# Changing a minibinder against phosphoribosylaminoimidazolesuccinocarboxamide synthase

The target is phosphoribosylaminoimidazolesuccinocarboxamide synthase from Bacillota.

Target sequence: MKLVFAGKSKVIHQNGDDYIMRFLDNVTAQGGNKTARVFGTGIVRAAISEKIFHVLEDNGIATHLISRVEPDAFKIHKLEMFKLEVIPRNYAAGSACIRFPFVRGQKFDPAVIKIDMKYGDDPMLNTDYMLALGLASKEEITEIYELAHRVNDVLKTFFEQKGLTLVDYKFEVGKKANDQIVIGDEISCDGMRVWDNLSNKSLDKDVFRYDWGNLLDSYIELCNRLLAPVELKKEDLINVKHD

Starting binder: MMTEEEENRKFIKEIFRELYKALGEKYTEEEIEEMIKALMEGKLSEEVQEQFEEMVVAVINGDYTEKGREFLRRFLENMRKEVEEVKKEEEKKR

In silico complex, binder last:
Amino acid sequence: MKLVFAGKSKVIHQNGDDYIMRFLDNVTAQGGNKTARVFGTGIVRAAISEKIFHVLEDNGIATHLISRVEPDAFKIHKLEMFKLEVIPRNYAAGSACIRFPFVRGQKFDPAVIKIDMKYGDDPMLNTDYMLALGLASKEEITEIYELAHRVNDVLKTFFEQKGLTLVDYKFEVGKKANDQIVIGDEISCDGMRVWDNLSNKSLDKDVFRYDWGNLLDSYIELCNRLLAPVELKKEDLINVKHD
Amino acid sequence: MMTEEEENRKFIKEIFRELYKALGEKYTEEEIEEMIKALMEGKLSEEVQEQFEEMVVAVINGDYTEKGREFLRRFLENMRKEVEEVKKEEEKKR
């Protein structure tokens, strides 16, 4: 297989006409300044992302997912990725509360759509900067914002049905050969903040950011809530060979 | 402005530089370029490709235990061997 991409948390190979994206067991935060290897997180991220992509597609939102071919690997459509991270926020947390005078837990209605550039320290963009940098056309920017609200409506409802609050999350978009804009990369526990509605505890990467407990346990709990009645156990992850 | 491919190649080069630094090994930029070329052309064994993925995770986390260093040395040795075999095959094709 030909190496197409290698990053901190994913590798993409090409095998003939097929593109295979593998999820690595690496967790990063604080712009890469905090890292850890957490065995099993790649499988959990793949399981969550597969479920989320299926929910999106069931609601008419296209993704790059073709199929999950291994516990930690997707067969995907080739995309030309935008250098953008799209971040819907339903409630204030993280950088929103650090950089702006929002109060943590403050509801956004309508949701705030934050767009960051995949460059350097992920600087926040507005439409004018996106145009000046040539990151997307005006028409594409309009489509991306409309898509972000559609994605958010679908996922917010899905999480609410599971007794969870989807606080904020990241997704990425790319173009297929026919210029259709679709969801790429992953939408998983690594790129989201999720709070349990009853306990208000975090089931997301904030556990790693702030050392609030066992990250893998939190990720497994989130996965099991989203995929119920399917249940993933630590024992099922331990049998993955690691050298 | 660099392309996505150029940016990713730069990232992979830094991972290899960190690998050599962690092992105290000497290298040239030319050697790193040959390794990346072999990876991108799909000329390496499945075993070495899997080891590359593991190496990326280990280097990013700075996991340099005795066991971790043994793995990294084995990877570098296997990588060098297979890249040399690729170079020999390319010379035969002329």
């Amino acid at each position: 297989m030909k190496l197409v991409f290698a990053g901190k948390s994913k590798v993409i190979h090409q095998n003939g006409d097929d593109y295979i994206m593998r999820f690595l067991d690496n967790v990063t935060a604080q712009g890469g300044n905090k890292t850890a290897r957490v065995f099993g997180t790649g499988i959990v991220r793949a399981a969550i992302s597969e479920k989320i992509f299926h929910v999106l597609e069931d609601n008419g939102i296209a993704t790059h997912l073709i199929s999950r071919v291994e516990p930690d690997a997707f067969k995907i459509h080739k995309l030309e990725m935008f250098k953008l991270e799209v971040i819907p926020r339903n409630y204030a947390a993280g950088s929103a509360c650090i950089r702006f005078p929002f109060v943590r837990g403050q509801k956004f209605d309508p949701a705030v759509i934050k767009i960051d550039m995949k460059y350097g320290d992920d600087p926040m963009l507005n439409t004018d900067y996106m145009l000046a940098l040539g990151l997307a056309s005006k028409e594409e920017i309009t489509e991306i914002y409309e898509l972000a609200h559609r994605v958010n409506d679908v996922l917010k409802t899905f999480f609410e049905q599971k007794g969870l609050t989807l606080v904020d999350y990241k997704f990425e978009v790319g173009k297929k050969a026919n210029d259709q804009i679709v969801i790429g990369d992953e939408i998983s526990c690594d790129g989201m903040r999720v709070w349990d509605n009853l306990s208000n505890k975090s089931l997301d990467k904030d556990v790693f950011r702030y050392d609030w407990g066992n990250l893998l346990d939190s990720y497994i709990e989130l996965c099991n809530r989203l995929l119920a009645p399917v249940e993933l156990k630590k024992e099922d992850l331990i049998n993955v060979k690691h050298d | 402005m660099m392309t996505e491919e150029e940016e990713n190649r730069k990232f992979i080069k830094e991972i290899f530089r960190e690998l050599y630094k962690a092992l105290g090994e000497k290298y040239t930029e030319e050697e790193i370029e040959e390794m990346i070329k072999a990876l991108m052309e799909g000329k390496l064994s499945e075993e070495v490709q899997e080891q590359f993925e593991e190496m990326v995770v280990a280097v990013i986390n700075g996991d340099y235990t005795e066991k971790g260093r043994e793995f990294l040395r084995r990877f570098l040795e296997n990588m060098r061997k297979e890249v040399e075999e690729v170079k020999k095959e390319e010379e035969k094709k002329r």

All structures and binding effects here are model predictions, so experiments might tell a different story.

1. With F11Y in the binder's first helix and V57Q and I60Q in its third, predicted binding stays put. Y11 lies against target A6, G7 and K8, as F11 does. The glutamines keep the old contacts and add hydrogen bonds to the target backbone, Q57 at D25 and Q60 at G7 and K8. These may only repay the cost of taking polar groups out of water. The starting design remains the incumbent.

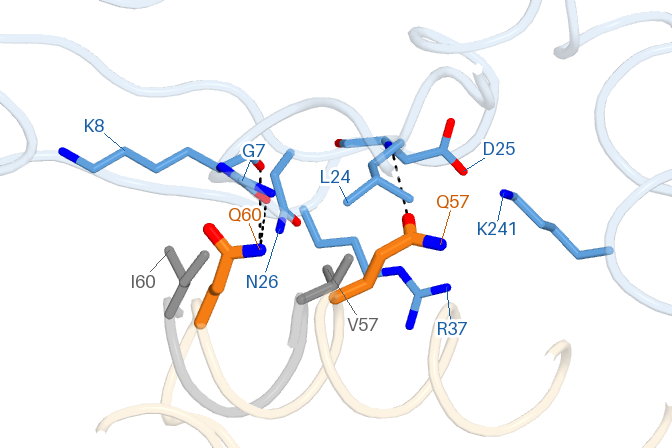
V57Q and I60Q near target G7, K8, L24, D25 and R37, with old side chains in gray, new ones in orange and target residues in blue. These views use one predicted model apiece and draw its polar contacts as dashes; the text follows the consensus of the predictions, so the two can differ.

2. The mutant with E47K and E50Y in helix 3 and K93R in helix 4 shows a predicted gain in affinity. None of the old side chains has a steady hold on the target. Now Y50 rests against target R22 and K241, while K47 grazes D243 and R93 stays clear. A ring against long, basic side chains is a plausible cause, though it is not tested alone. This becomes the incumbent.

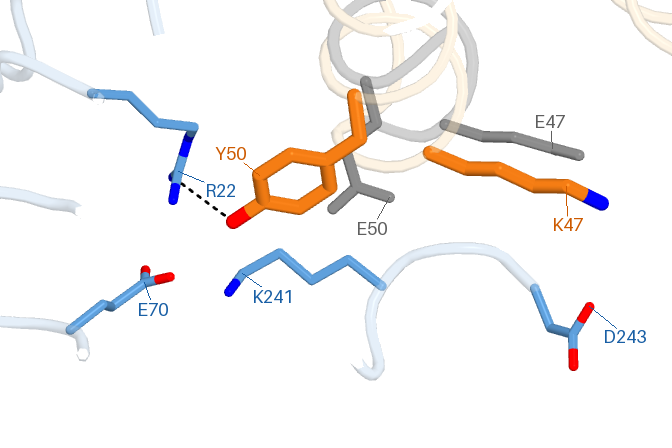
E50Y and E47K beside target R22, E70, K241 and D243.

3. Combining F11A, Y50F and E53L sends computed affinity sharply down, and the model cannot place the binder reliably. The mutant removes the ring that covers target A6 to K8, the hydroxyl of Y50, and the salt bridge from E53 to target R22. Without a trustworthy structure, the blame cannot be divided. All three are dropped.

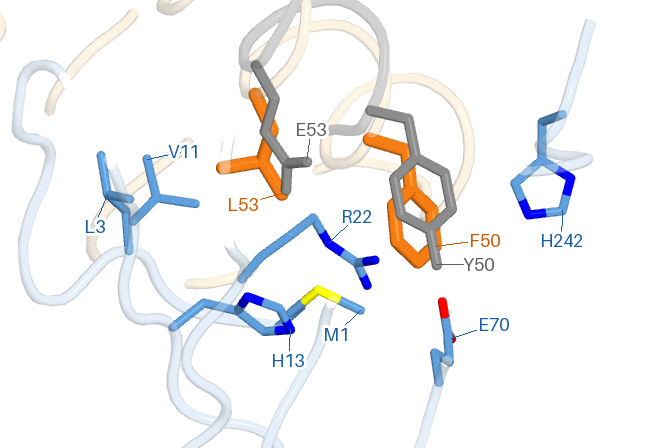
E53L and Y50F with target V11, H13 and R22 among their neighbors.

4. When it comes to N61L, at the end of helix 3, predicted binding gets much worse. N61 hydrogen bonds to target N26 and T35 and to the backbone of A36 and R37. Leucine is similar in size but cannot make those bonds, and it only leans on R37. This single change suggests that the site needs a polar partner, and N61 stays.

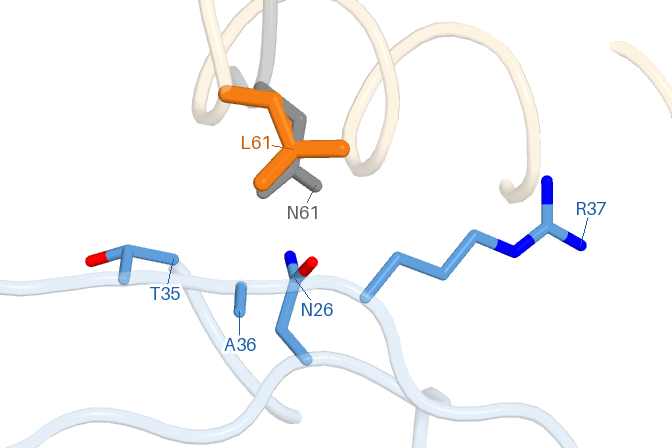
N61L among target N26, T35, A36 and R37.

5. All told, the F11W, V57A and N61H mutant is expected to bind more weakly. W11 covers the same target residues as F11. A57 loses touch with target L24, though its backbone bonds to N26. H61 stays against A36 and R37 but trades the asparagine's network for a backbone bond to T35. That trade may well hurt, as in mutant 4, and the incumbent stands.

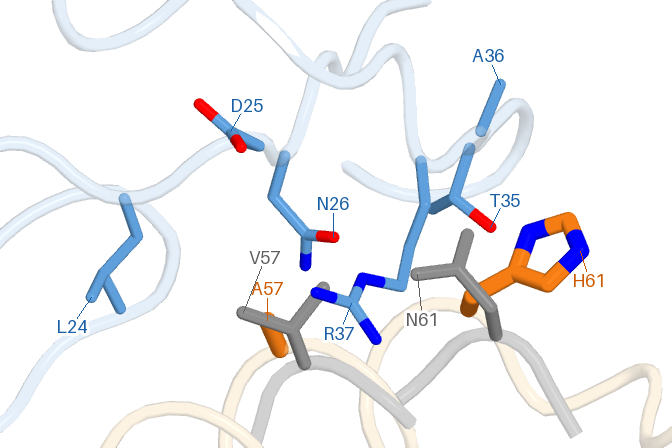
N61H and V57A near target L24, N26, T35, A36 and R37.

6. With E53V in helix 3, predicted binding goes up. Valine gives up the salt bridge to target R22 and keeps the contact with V11, where a small nonpolar group probably sits better than a charge. Elsewhere, binder Y50 reaches target M1 and Q49 bonds to H13, while N61 loses its bond to T35. Losing the salt bridge is therefore unlikely to explain mutant 3 by itself. V53 joins the incumbent.

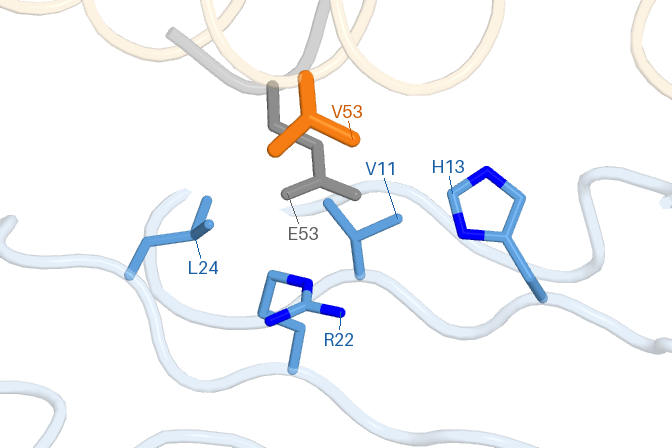
E53V facing target V11, H13, R22 and L24.

7. The binder changes M1A, Y50D and I60H bring a large predicted loss, with no dependable bound structure. In the incumbent, the first residue only brushes the target, Y50 lies against target M1 and K241, and I60 against K8. Replacing those last two with more polar groups could strip away useful packing, but their effects cannot be separated. None is kept.

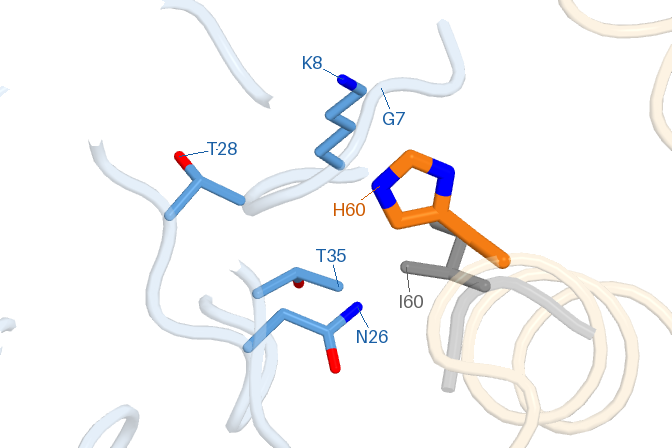
I60H, laid onto the earlier design's pose, near target G7, K8, N26, T28 and T35.

8. For F11Y, Q49F and V57Q, the affinity forecast points up. Q49 hydrogen bonds to target H13 and the M1 backbone, whereas F49 nestles against M1, L3 and H13, a largely nonpolar patch that suits a ring. Q57 keeps the valine's contacts with target L24 and R37, reaches N26, and bonds to R37 and the D25 backbone. Y11 touches only G7, and binder Y50 gains a bond to target R22. Since F11Y and V57Q also appear in the neutral mutant 1, F49 is a tempting explanation, but the backgrounds differ. All three enter the incumbent.

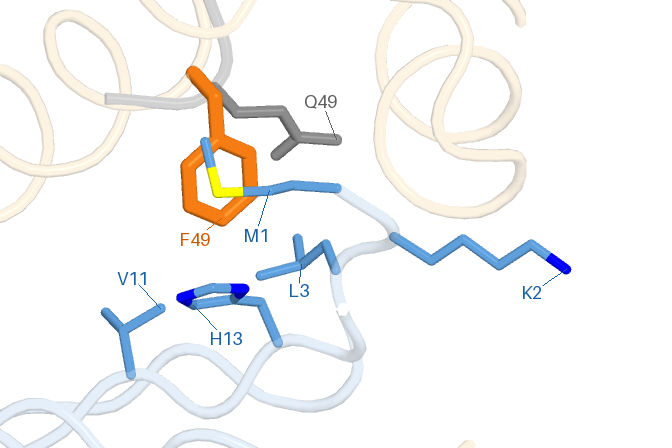
Q49F beside target M1, L3, V11 and H13.

9. As for I12L in helix 1, predicted binding stays about where it was. Isoleucine sits against target A6, while leucine only skims L3 and A6, and binder Q57 loses its bond to D25. Either hydrophobic shape seems acceptable here. I12 is retained.

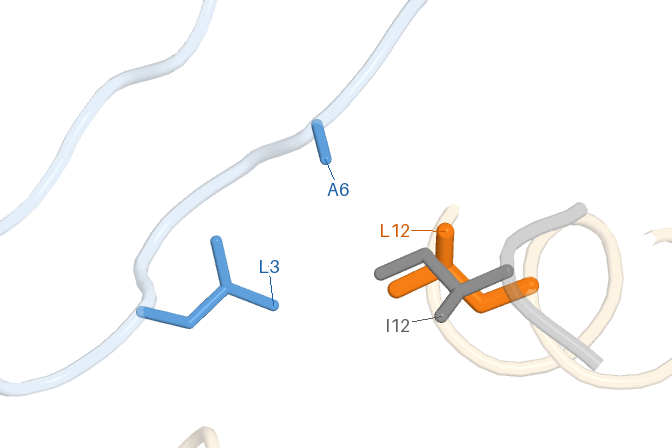
I12L next to target L3 and A6.

10. The mutant with L39I and E41R in helix 2, plus F49L, is predicted to bind far more weakly. I39 preserves the packing and backbone hydrogen bond with target L3, and position 41 hardly reaches K2 either way. L49, however, loses target L3 and H13 and just grazes M1. Binder Y11 and Y50 also slip off target G7 and M1, respectively. The missing ring is the likeliest cause, though it is not isolated. The incumbent holds.

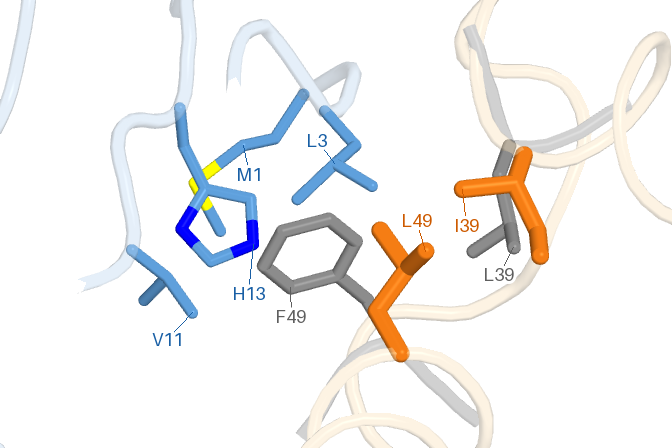
L39I and F49L around target M1, L3, V11 and H13.

11. With M40F in helix 2, computed binding stays put. Methionine makes glancing contact with target K2 and L3, and phenylalanine settles against L3 and V4. The contacts do not explain why this extra packing brings no benefit. M40 remains.

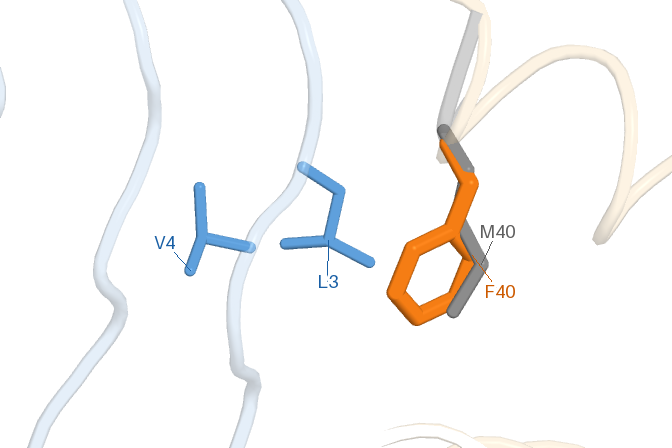
M40F alongside target L3 and V4.

12. Together, E54Y, I60T and N61D in helix 3 give a predicted loss in affinity. Y54 exchanges a salt bridge with target R37 for contact with H242, while T60 still meets K8 and adds N26. D61 keeps the bond to the R37 backbone but loses those to N26 and the A36 backbone, plausibly because aspartate lacks the amide's hydrogen donor. Either polar loss could matter, and the mutant is set aside.

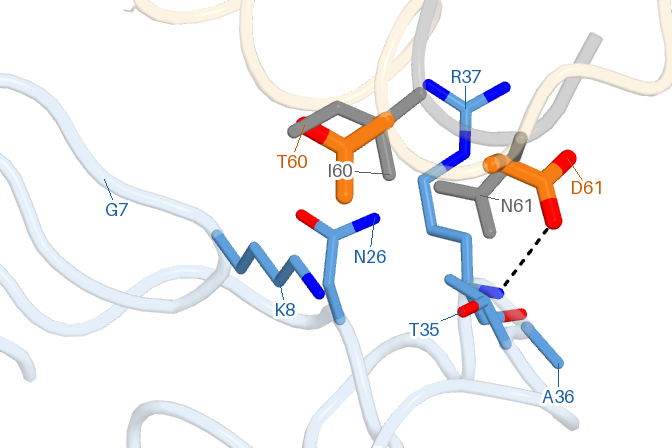
N61D and I60T near target K8, N26, T35, A36 and R37.

13. K26P, in a binder loop, leaves expected affinity flat. Neither residue makes lasting contact with the target. Binder Y50 loses its bond to target R22, which suggests that this bond is dispensable. The incumbent is unchanged.

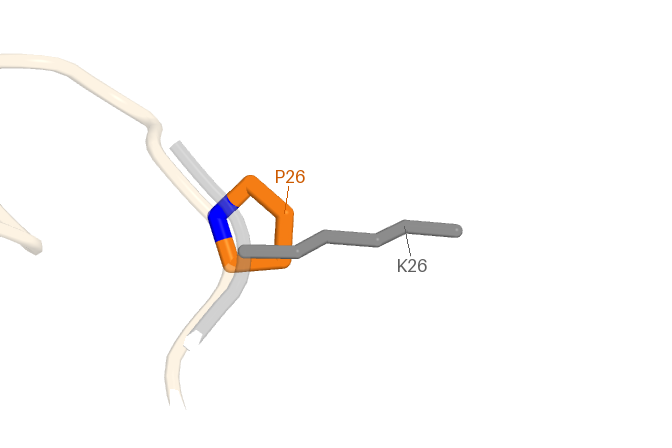
K26P, with no target residue close enough to be drawn.

14. With M2Q, E4G and Y11Q near the binder's N-terminus, predicted binding gets worse. Q2 keeps the backbone bond to target K83, and G4 sheds light contacts with F5, M81 and K118. Q11 bonds to the target's A6 backbone instead of covering G7, and binder Y50 again loses its bond to R22. The missing ring, or glycine loosening helix 1, could be responsible. None is carried forward.

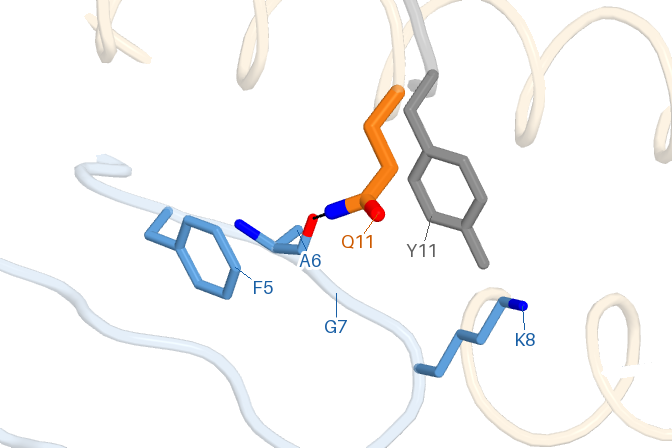
Y11Q against target F5, A6, G7 and K8.

15. The A58I mutant, in helix 3, is modelled to bind much like the incumbent. Alanine has no steady target contact, and isoleucine only just reaches target R37, probably too lightly to matter. A58 stays.

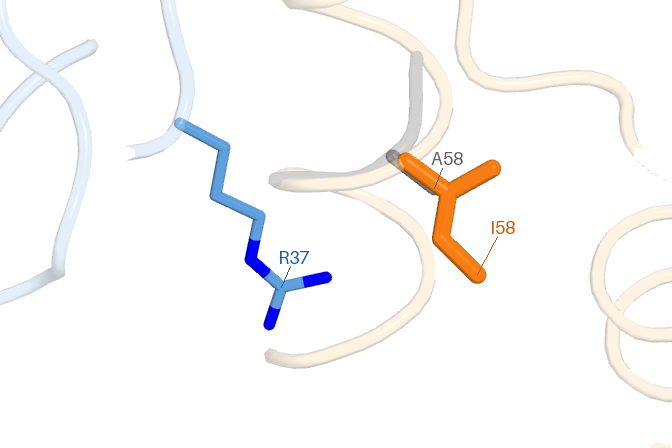
A58I near target R37.

16. With G62K, V86A and R94Q, predicted binding holds level. These loop and helix 4 positions make no steady contact with the target before or after. Binder Y50 leans onto target R22 without apparent benefit, and the incumbent is kept.

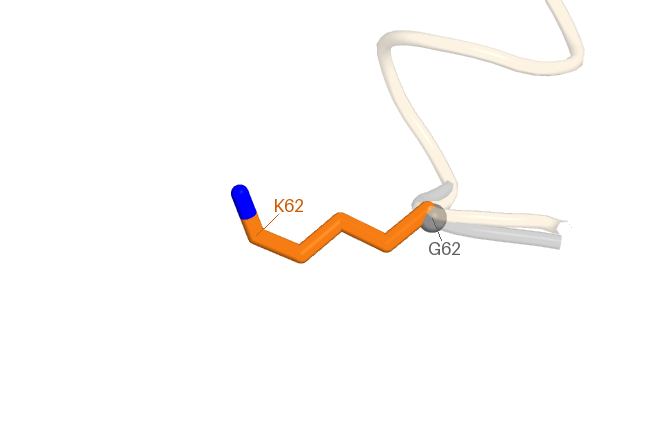
G62K, with no target residue within drawing range.

The best design overall is mutant 8, which carries F11Y, E47K, Q49F, E50Y, E53V, V57Q and K93R. It is predicted to bind far better than the start, with a confidently modelled interface.

Final binder: MMTEEEENRKYIKEIFRELYKALGEKYTEEEIEEMIKALMEGKLSEKVFYQFVEMVQAVINGDYTEKGREFLRRFLENMRKEVEEVKKEEEKRR

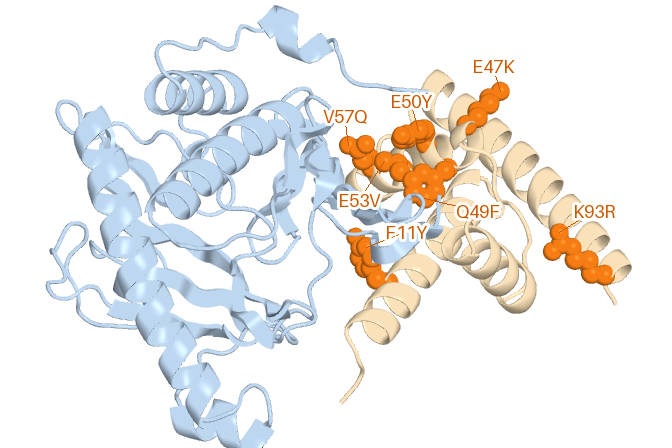
The final complex, with the target in pale blue, the binder in pale orange and side chains that differ from the start as orange spheres.

The predictions favor a binder whose third helix brings nonpolar side chains to the target's N-terminal region and polar ones to N26 through R37. On the nonpolar side, they favor aromatic F49 against target M1, L3 and H13, Y50 by M1 and R22, and small V53 on V11. On the polar side, they favor asparagine at 61, bonding to target N26 and the A36 and R37 backbone. Nearby, binder E54 pairs with target R37, I60 rests on K8, and position 57 accepts valine or glutamine.

Around this core, the best design keeps a ring at 11 over target G7, hydrophobic I12 and F52 on A6, and L39 against L3. Binder N8 bonds to the target's A6 backbone, and E7 pairs with K83, though F52, N8 and E7 are never varied.

The clearest thing to avoid is leucine at 61. Histidine or aspartate there, and losing the ring at 11, 49 or 50, also accompany weaker predicted binding, though always alongside other changes. Extra bulk at 40 or 58 offers no predicted gain.